# Mutations at the interface between a minibinder and a DUF6438 protein

The target was a DUF6438 domain-containing protein from Cytophagia.

Target sequence: MKKASIILMVLFFGCKAAQVNTEDARVVYMKKTPCMGTCPNYDISIFSNGNVVLNAREHVGMEGTFNAKLTDDQFASLMEAFESNDFFSYRDSYKSNKTDLPTTTISFKQDGEEKTIVDYDGAPQSLKDLEQKVDDLLELLDWKPVK

Starting minibinder sequence: SEEAERLLAELPPELREAAARFIAARGYSAESAAIALERIDGEKNEELRRQRIERVFRRVFGYPPGAPIPFTPEEQERALEIVFRIIMQ

This is the structural model for those sequences.
């Protein structure tokens, strides 16, 4: 006499988790370091889905880690600024013999390539304008504390 | 406009040209300017409030990081209020 064992086979079509899992890549990064004064000390990361993470350390008017979201128009404007200035054509660094200046590190990722520029002094005005456009987000975005 | 010119005249003379350039550049909308003032007015931590005032003042009036500001925090805040009220009109 064979014992009939009923095995309930649960078929998992687990595709739905993959459909929710969007790949959020960091597309813009900027870090500012201290100087001999009240220079803002922070880093900011901007992701392909428009999410933004700010780590505010000193002289920012905020302290700690914050999240924000770019509007579609803000994100498109930011990407256009990096593309139209041909970010990948800049030098990898801009230096001088001066002391007491802050350093700005700025990165852009496009089409699987990422470039990082270390800007201490002597960068073209177009790069300074890009840095300022990213920095302006600190005042424009609705920051929510992480916690 | 005539109202914007009158408000600009309330600024210290050395700040007027930078204010006019900032307003003309249209970096802030009326809504953004209102939010900026609300963030200053609503910050209860005095050190963070001072930092925000200084940061925004440097941006508006063209004082690079590390450059001395010959204005008190109170004077900086009043100057910002004038500029943002012009933008909000």
């Amino acid at each position: 006499m064979k014992k009939a064992s009923i095995i309930l086979m649960v078929l998992f079509f687990g595709c739905k988790a993959a459909q929710v899992n969007t790949e959020d890549a960091r597309v813009v990064y900027m870090k500012k370091t201290p100087c001999m004064g009240t220079c803002p000390n922070y880093d900011i990361s901007i992701f392909s889905n428009g999410n933004v993470v700010l780590n505010a350390r000193e002289h920012v008017g905020m302290e700690g880690t914050f999240n924000a979201k770019l509007t579609d128009d803000q994100f498109a404007s930011l990407m256009e600024a990096f593309e139209s200035n041909d970010f990948f054509s800049y030098r990898d660094s801009y230096k001088s013999n001066k002391t007491d200046l802050p350093t700005t590190t700025i990165s852009f990722k496009q089409d699987g390539e990422e470039k990082t520029i270390v800007d201490y002094d002597g960068a073209p005005q177009s790069l300074k304008d890009l840095e300022q456009k990213v920095d302006d987000l600190l005042e424009l975005l609705d920051w929510k504390p992480v916690k | 406009s005539e109202e914007a010119e009158r408000l600009l005249a309330e600024l210290p003379p050395e700040l007027r040209e930078a204010a006019a350039r900032f307003i003309a550049a249209r970096g802030y909308s009326a809504e953004s300017a209102a939010i900026a003032l609300e963030r200053i007015d609503g910050e209860k931590n005095e050190e963070l409030r001072r930092q925000r005032i200084e940061r925004v003042f440097r941006r508006v009036f063209g004082y690079p990081p590390g450059a001395p500001i010959p204005f008190t925090p109170e004077e900086q805040e009043r100057a910002l209020e004038i500029v943002f009220r012009i933008i909000m009109q």

All structures and binding effects described here were computed, and none were measured.

## Helix 4 and its neighbours

The first variant introduced S32H and R52N into the starting design, the initial parent sequence, and was predicted to bind more weakly. Arg52, on binder helix 4, had formed a salt bridge with target Glu139, whereas Ser32, on binder helix 3, had no steady partner. Asparagine is shorter than arginine and uncharged, so it cannot make such a bridge. The model gave no reliable placement for this variant, however, and either mutation could have been responsible.

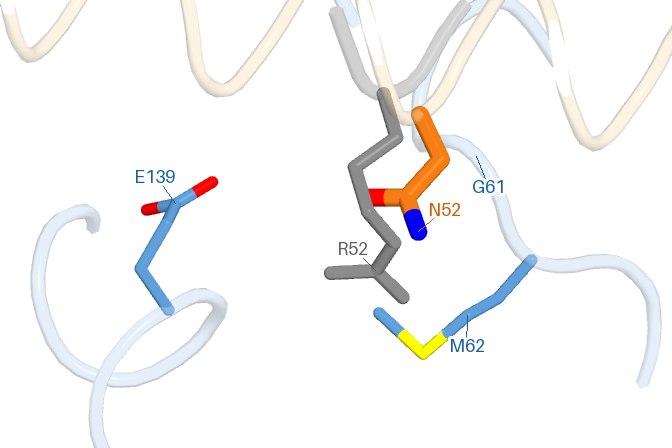
R52N near target Gly61, Met62 and Glu139, with the old side chain in gray, the new one in orange and target residues in blue. Each close-up shows one of several predicted models, with close polar atoms joined by dashes; a bond that most other predictions lack is treated as absent in the text.

Y28T, L48K and Q51L together underperformed in silico. In the parent sequence, Leu48 lay against target Gly61 and Met62, Gln51 rested on target His59 and hydrogen-bonded to the Gly61 backbone, and the binder's loop residue Tyr28 only grazed target Glu139. No dependable complex emerged. Plausibly, lysine brought charge into a packing site, while leucine lacked the amide needed for the hydrogen bond.

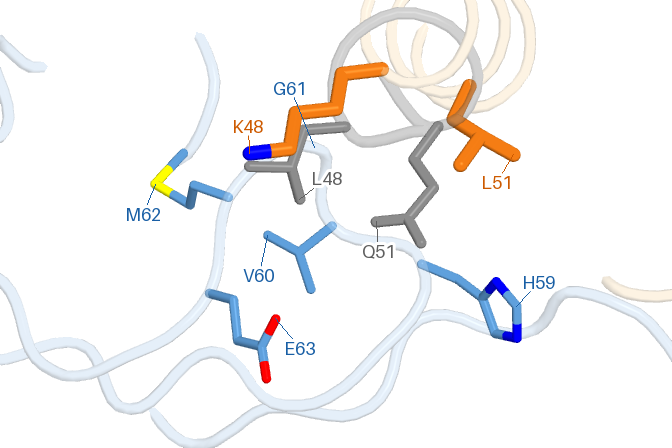
L48K and Q51L beside the target stretch from His59 to Glu63.

The pair R55M and R59M was predicted to diminish binding greatly. Binder Arg55 had packed against target Val60 and Leu138, hydrogen-bonded to the Asp135 backbone and formed salt bridges with Asp135 and Glu139. One turn along, binder Arg59 had leaned on target Gln132 and paired with Asp136. Methionine keeps a long, flexible chain but has no charge, so the lack of a settled pose suggested that this acidic target helix needed more than packing.

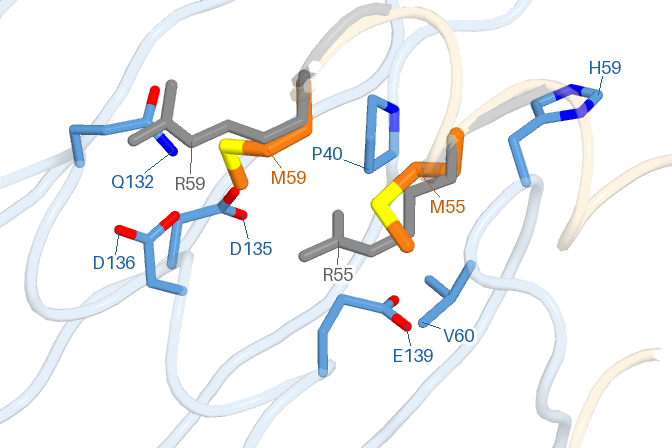
R55M and R59M laid onto the earlier pose, near target Val60, Gln132, Asp135, Asp136 and Glu139.

With R39N and R55A, the binder ranked far lower than the parent sequence. Arg39, on binder helix 3, had donated hydrogen bonds to the backbone of target Glu139 and Leu141, probably beyond an asparagine's reach. Alanine at binder position 55 removed both the charge and most of the packing surface. The model could not place this variant with confidence, and the cost could not be divided between the mutations.

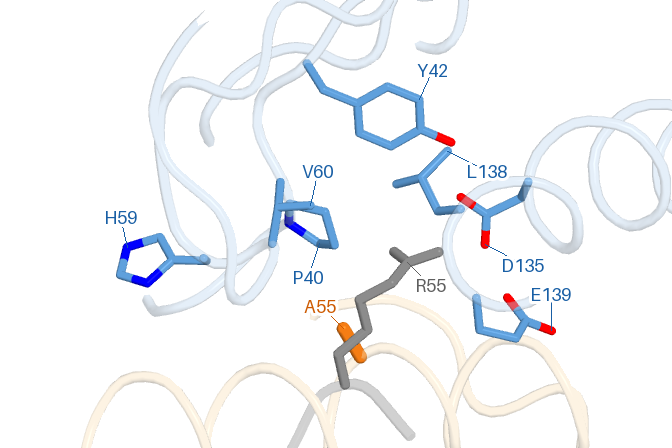
R55A among target residues including Val60, Asp135, Leu138 and Glu139.

A variant carrying L48E and R52K was less likely to bind, by the model. Lysine preserved the charge that had paired with target Glu139, though with less reach, while glutamate put an acid where leucine had covered target Gly61 and Met62. Its binding geometry remained uncertain. The starting design was still the parent sequence.

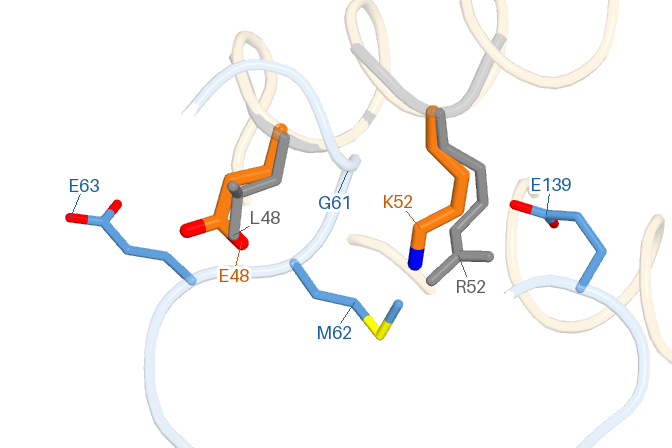
R52K and L48E laid onto the earlier pose, with target Gly61, Met62, Glu63 and Glu139.

## Position 32 and the face of helix 4

The combination of I23L and S32E was predicted to bind far more tightly. Binder position 23, on helix 2, had no steady target contact before or after, but the new Glu32 reached target Leu140, presumably packing through its methylene groups. Binder Ile35 also met target Leu140, and binder Leu48 added contact with target Glu63. Binder Arg52 exchanged its salt bridge to target Glu139 for a hydrogen bond to the Gly61 backbone, so that bridge was evidently dispensable. The gain may have reflected this wider adjustment, and neither mutation was tested alone. Both entered the parent sequence.

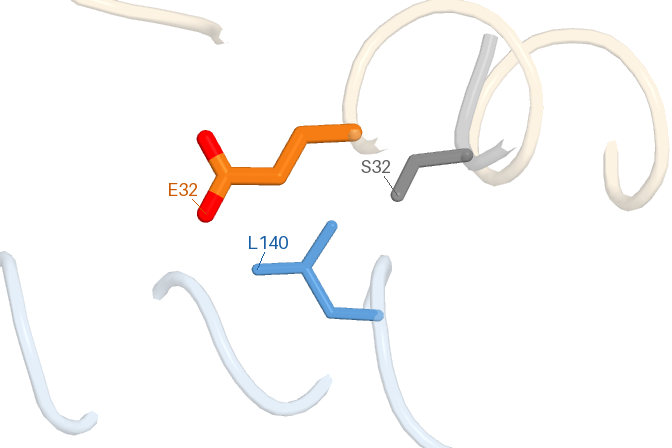
S32E next to target Leu140.

E32R with R58Q underperformed badly in silico. Binder Glu32 had rested on target Leu140, and Arg58, on binder helix 4, had hydrogen-bonded to Thr38 in a target loop. Reversing the first residue's charge or shortening the second might have disturbed those contacts, but there was no trustworthy pose to distinguish these explanations.

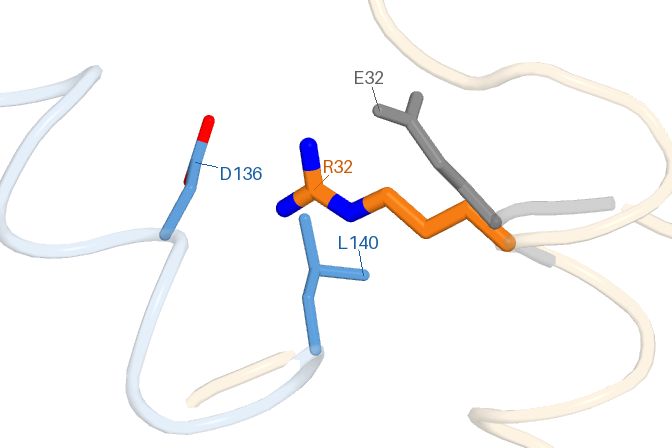
E32R laid onto the earlier pose, near target Asp136 and Leu140.

Introducing L48I and R55V made the binder much less likely to bind, by the model. Binder Leu48 had covered target Gly61, Met62 and Glu63, while binder Arg55 had linked target Val60 to the acidic helix. Both replacements branch at the beta carbon, which tends to suit helices less well, and valine cannot form salt bridges with target Asp135 or Glu139. No convincing arrangement of the complex was found.

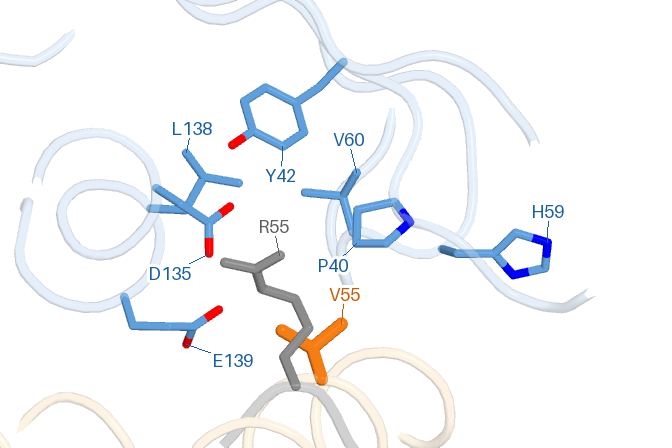
R55V with target residues including Val60, Asp135, Leu138 and Glu139.

The variant with L48E, Q51E and R59K ranked lower. Neither new glutamate kept a steady contact with the target loop from His59 to Glu63, perhaps because backbone carbonyls and target Glu63 are poor partners for an acid. The binder shifted, and its Lys59 paired with target Asp135 and Glu139 instead of Asp136. New contacts elsewhere, including binder Tyr28 against target Asp136 and Leu140, apparently did not compensate.

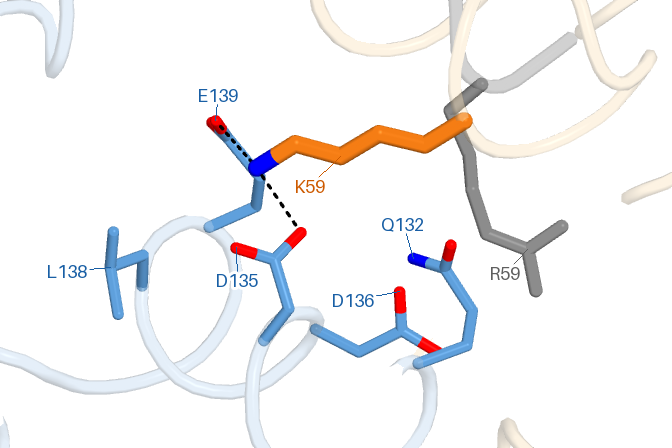
R59K beside target Gln132, Asp135, Asp136, Leu138 and Glu139.

E43K, Q51L and R55K were predicted to diminish binding sharply. The binder's loop residue Glu43 had only brushed target Gly61, but binder Gln51 had hydrogen-bonded to the backbone of target Val60 and Gly61, which a leucine side chain cannot do. Lysine retained the charge of binder Arg55 without its broad, hydrogen-bonding guanidinium group. The pose was unresolved, and the accompanying mutations left open whether lysine alone would have served.

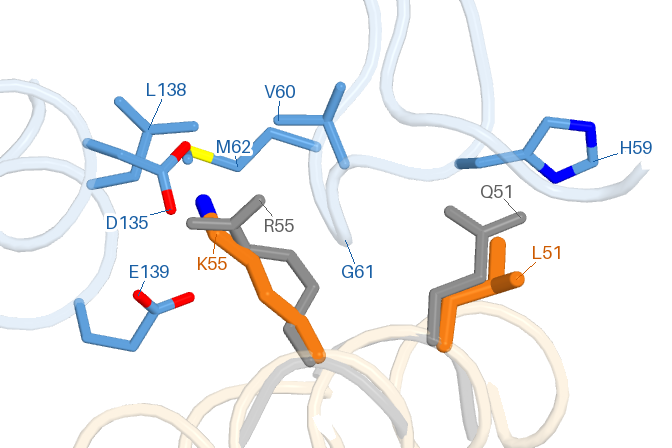
R55K and Q51L laid onto the earlier pose, near target His59, Val60, Gly61, Asp135 and Glu139.

## Helix 3 and the surface around target Leu140

A binder bearing E32I and G66H was predicted to bind far more weakly. Its Ile32 touched target Asp136 and Glu139 as well as Leu140. Binder Gly66 had skimmed target Cys35, Thr38 and Cys39, whereas the histidine replacing it hydrogen-bonded to target Glu63. These contacts belonged to a different pose, so they were not simply additions to the old interface. Glycine may have provided clearance or flexibility that the binder loop needed.

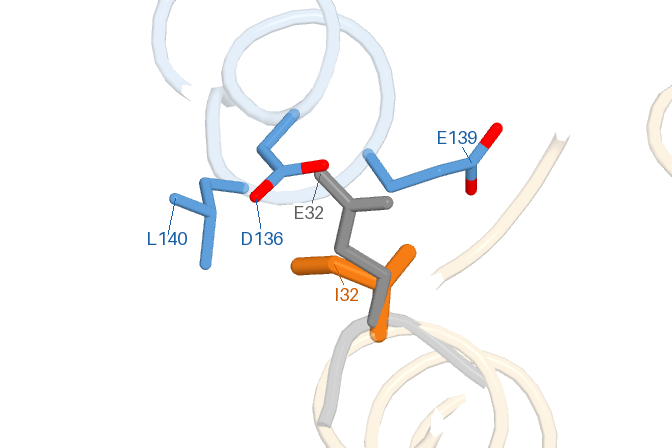
E32I with target Asp136, Glu139 and Leu140, the old binder laid onto the new pose.

E10R, A36I and K44P together were predicted to boost binding. Ala36, on binder helix 3, had scarcely reached target Glu139, but the larger isoleucine packed against both Glu139 and Leu140. Binder Arg39 gained a hydrogen bond to the backbone of target Leu140, while binder Ile35 lost contact with that residue. Better filling of this space was a plausible cause. Binder positions 10 and 44 had no steady target contact in either form, though indirect effects remained possible. All three mutations were carried into the parent sequence.

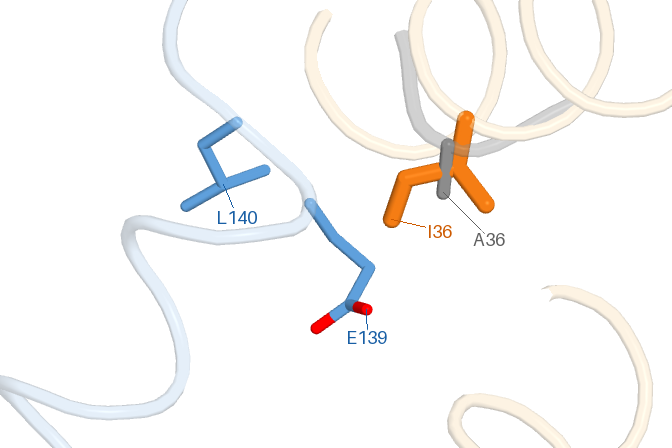
A36I beside target Glu139 and Leu140.

With E32S and Q76R, the variant ranked about the same, and the parent sequence was retained. Binder Ser32 only grazed target Leu140, and position 76, on binder helix 5, had no lasting contact either way. Binder Ile36 and Arg39 also lost their contacts with target Leu140, as did binder Val56 with target Glu139. Close engagement of Leu140 therefore seemed optional in this background, unless Arg76 had compensated indirectly.

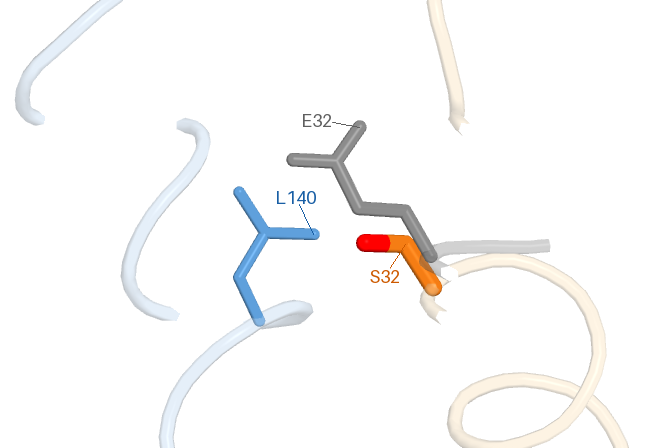
E32S next to target Leu140.

## The target loops and the acidic helix

R10E and Q51K gave a variant that was far less likely to bind, by the model. Binder position 10 still had no steady partner. Binder Lys51 lost the glutamine's packing and backbone hydrogen bonds along target His59 to Gly61, and binder Leu48 came away from target Gly61 and Met62. Binder Arg52 regained its bridge to target Glu139, while binder Arg39 lost its bond to target Leu141. Release of the loop seemed the likelier cause, although the reversion at position 10 was not tested separately.

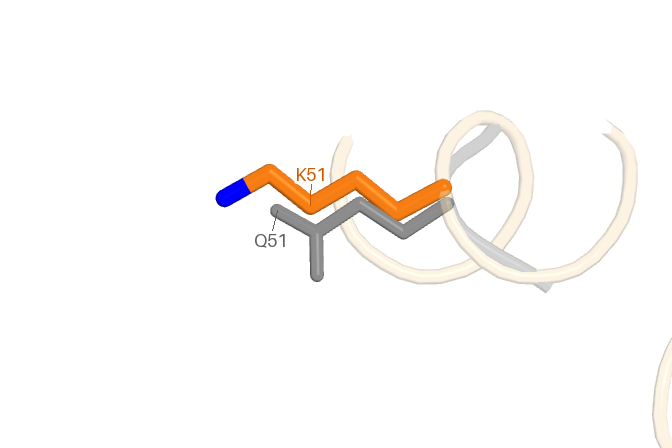
Q51K with the old binder laid onto the new pose and no target residue close enough to be drawn.

The set R39K, E43M and R59K underperformed in silico. Where binder Arg39 had bonded to the backbone of target Glu139, Leu140 and Leu141, lysine held only Leu141. Binder Met43, like the glutamate before it, hardly met target Gly61. Binder Lys59 formed salt bridges with target Asp135, Asp136 and Glu139 but gave up the arginine's packing on Gln132 and Asp136. Extra charge pairs apparently did not replace arginine's shape and hydrogen bonding.

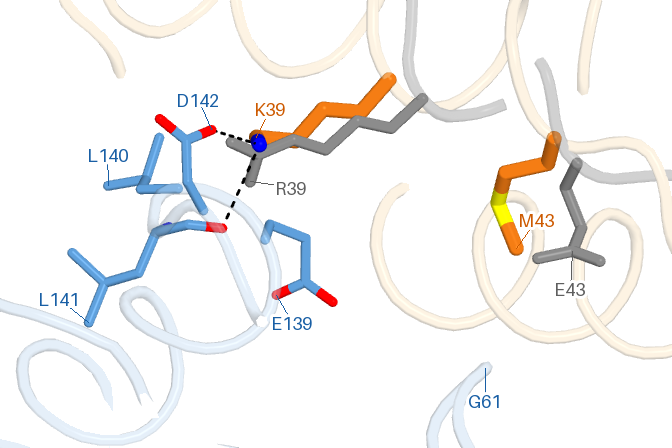
R39K and E43M with target Gly61 and Glu139 to Asp142.

Combining Q51H, R59Q and G66Q was predicted to diminish binding greatly. Binder His51 still packed and hydrogen-bonded along target His59 to Gly61, so its own contacts did not explain the drop. Binder Gln59 hydrogen-bonded to target Gln132 but lost the salt bridge to Asp136, and binder Gln66 made only glancing contacts. Binder Leu48 also left target Met62 and Glu63. The missing charge and looser loop packing may both have contributed.

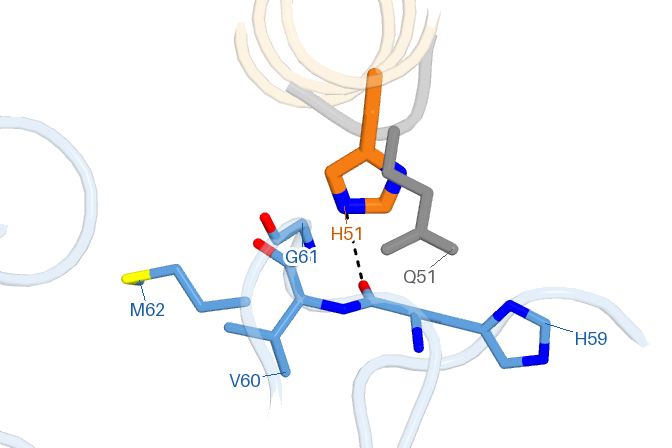
Q51H beside target His59, Val60, Gly61 and Met62.

The variant containing R39I and P65R ranked far lower. Binder Ile39 touched target Leu141 without the arginine's hydrogen bonds. Binder Pro65 had rested on target Cys39, whereas the arginine replacing it met target Thr38, Pro40 and His59 and formed salt bridges with Asp135 and Glu139. The binder moved, and its Leu48 lost contact with target Gly61 to Glu63. Binder Arg65 may have competed for the acids already served by Arg55.

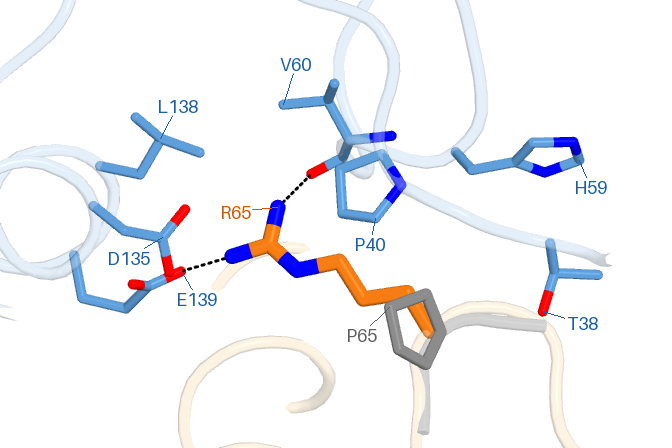
P65R near target Thr38, Pro40, His59, Asp135 and Glu139, the old binder laid onto the new pose.

With Q51R and R58K, the binder was predicted to bind much more weakly. Neither new side chain found a steady partner, so their predecessors' hydrogen bonds to target Val60, Gly61 and Thr38 disappeared. The pose shifted, and binder Leu48 again separated from target Gly61 and Met62. The resemblance to the Q51K variant suggested that a long, positive side chain fitted poorly at position 51.

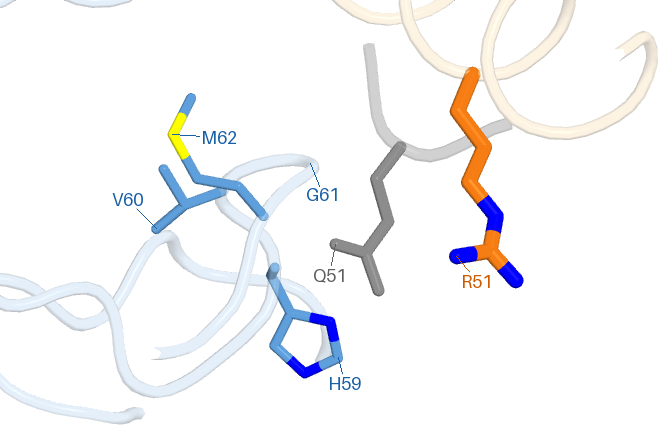
Q51R with target His59, Val60, Gly61 and Met62.

## The whole interface

The best design was the parent sequence carrying E10R, I23L, S32E, A36I and K44P. It ranked far higher than the starting design, and its interface was modelled with confidence.

Final minibinder sequence: SEEAERLLARLPPELREAAARFLAARGYSAEEAAIILERIDGEPNEELRRQRIERVFRRVFGYPPGAPIPFTPEEQERALEIVFRIIMQ

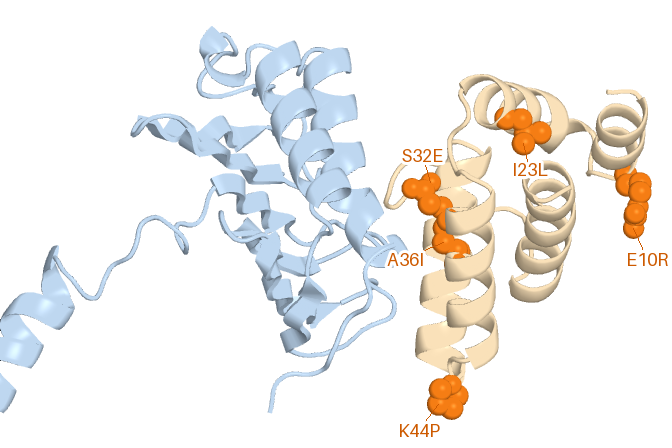
The final complex, with the target in pale blue, the binder in pale orange and side chains that differ from the start as orange spheres.

Against the target's acidic helix, the predictions favored binder arginines: Arg55 for target Asp135 and Glu139, Arg59 for target Asp136, and Arg39 for the backbone at the helix's end. Along the target loop from His59 to Glu63, they favored a neutral amide at binder position 51 and leucine at 48, supported by Arg52. Binder Glu54 and Arg58 supplied hydrogen bonds to target Thr38, and binder Pro65 covered target Cys39. On helix 3, a larger hydrophobic side chain at position 36 accompanied a gain, while position 32 accommodated glutamate or serine.

The predictions disfavored variants that replaced the interface arginines, even with lysine, put charge at binder position 48 or 51, or enlarged binder Pro65 or Gly66. Because mutations always came in groups, these preferences were inferences. Overall, the model favored adding packing while keeping hold of both the target helix and the neighbouring loop, and it disfavored new contacts that came with a displaced binder.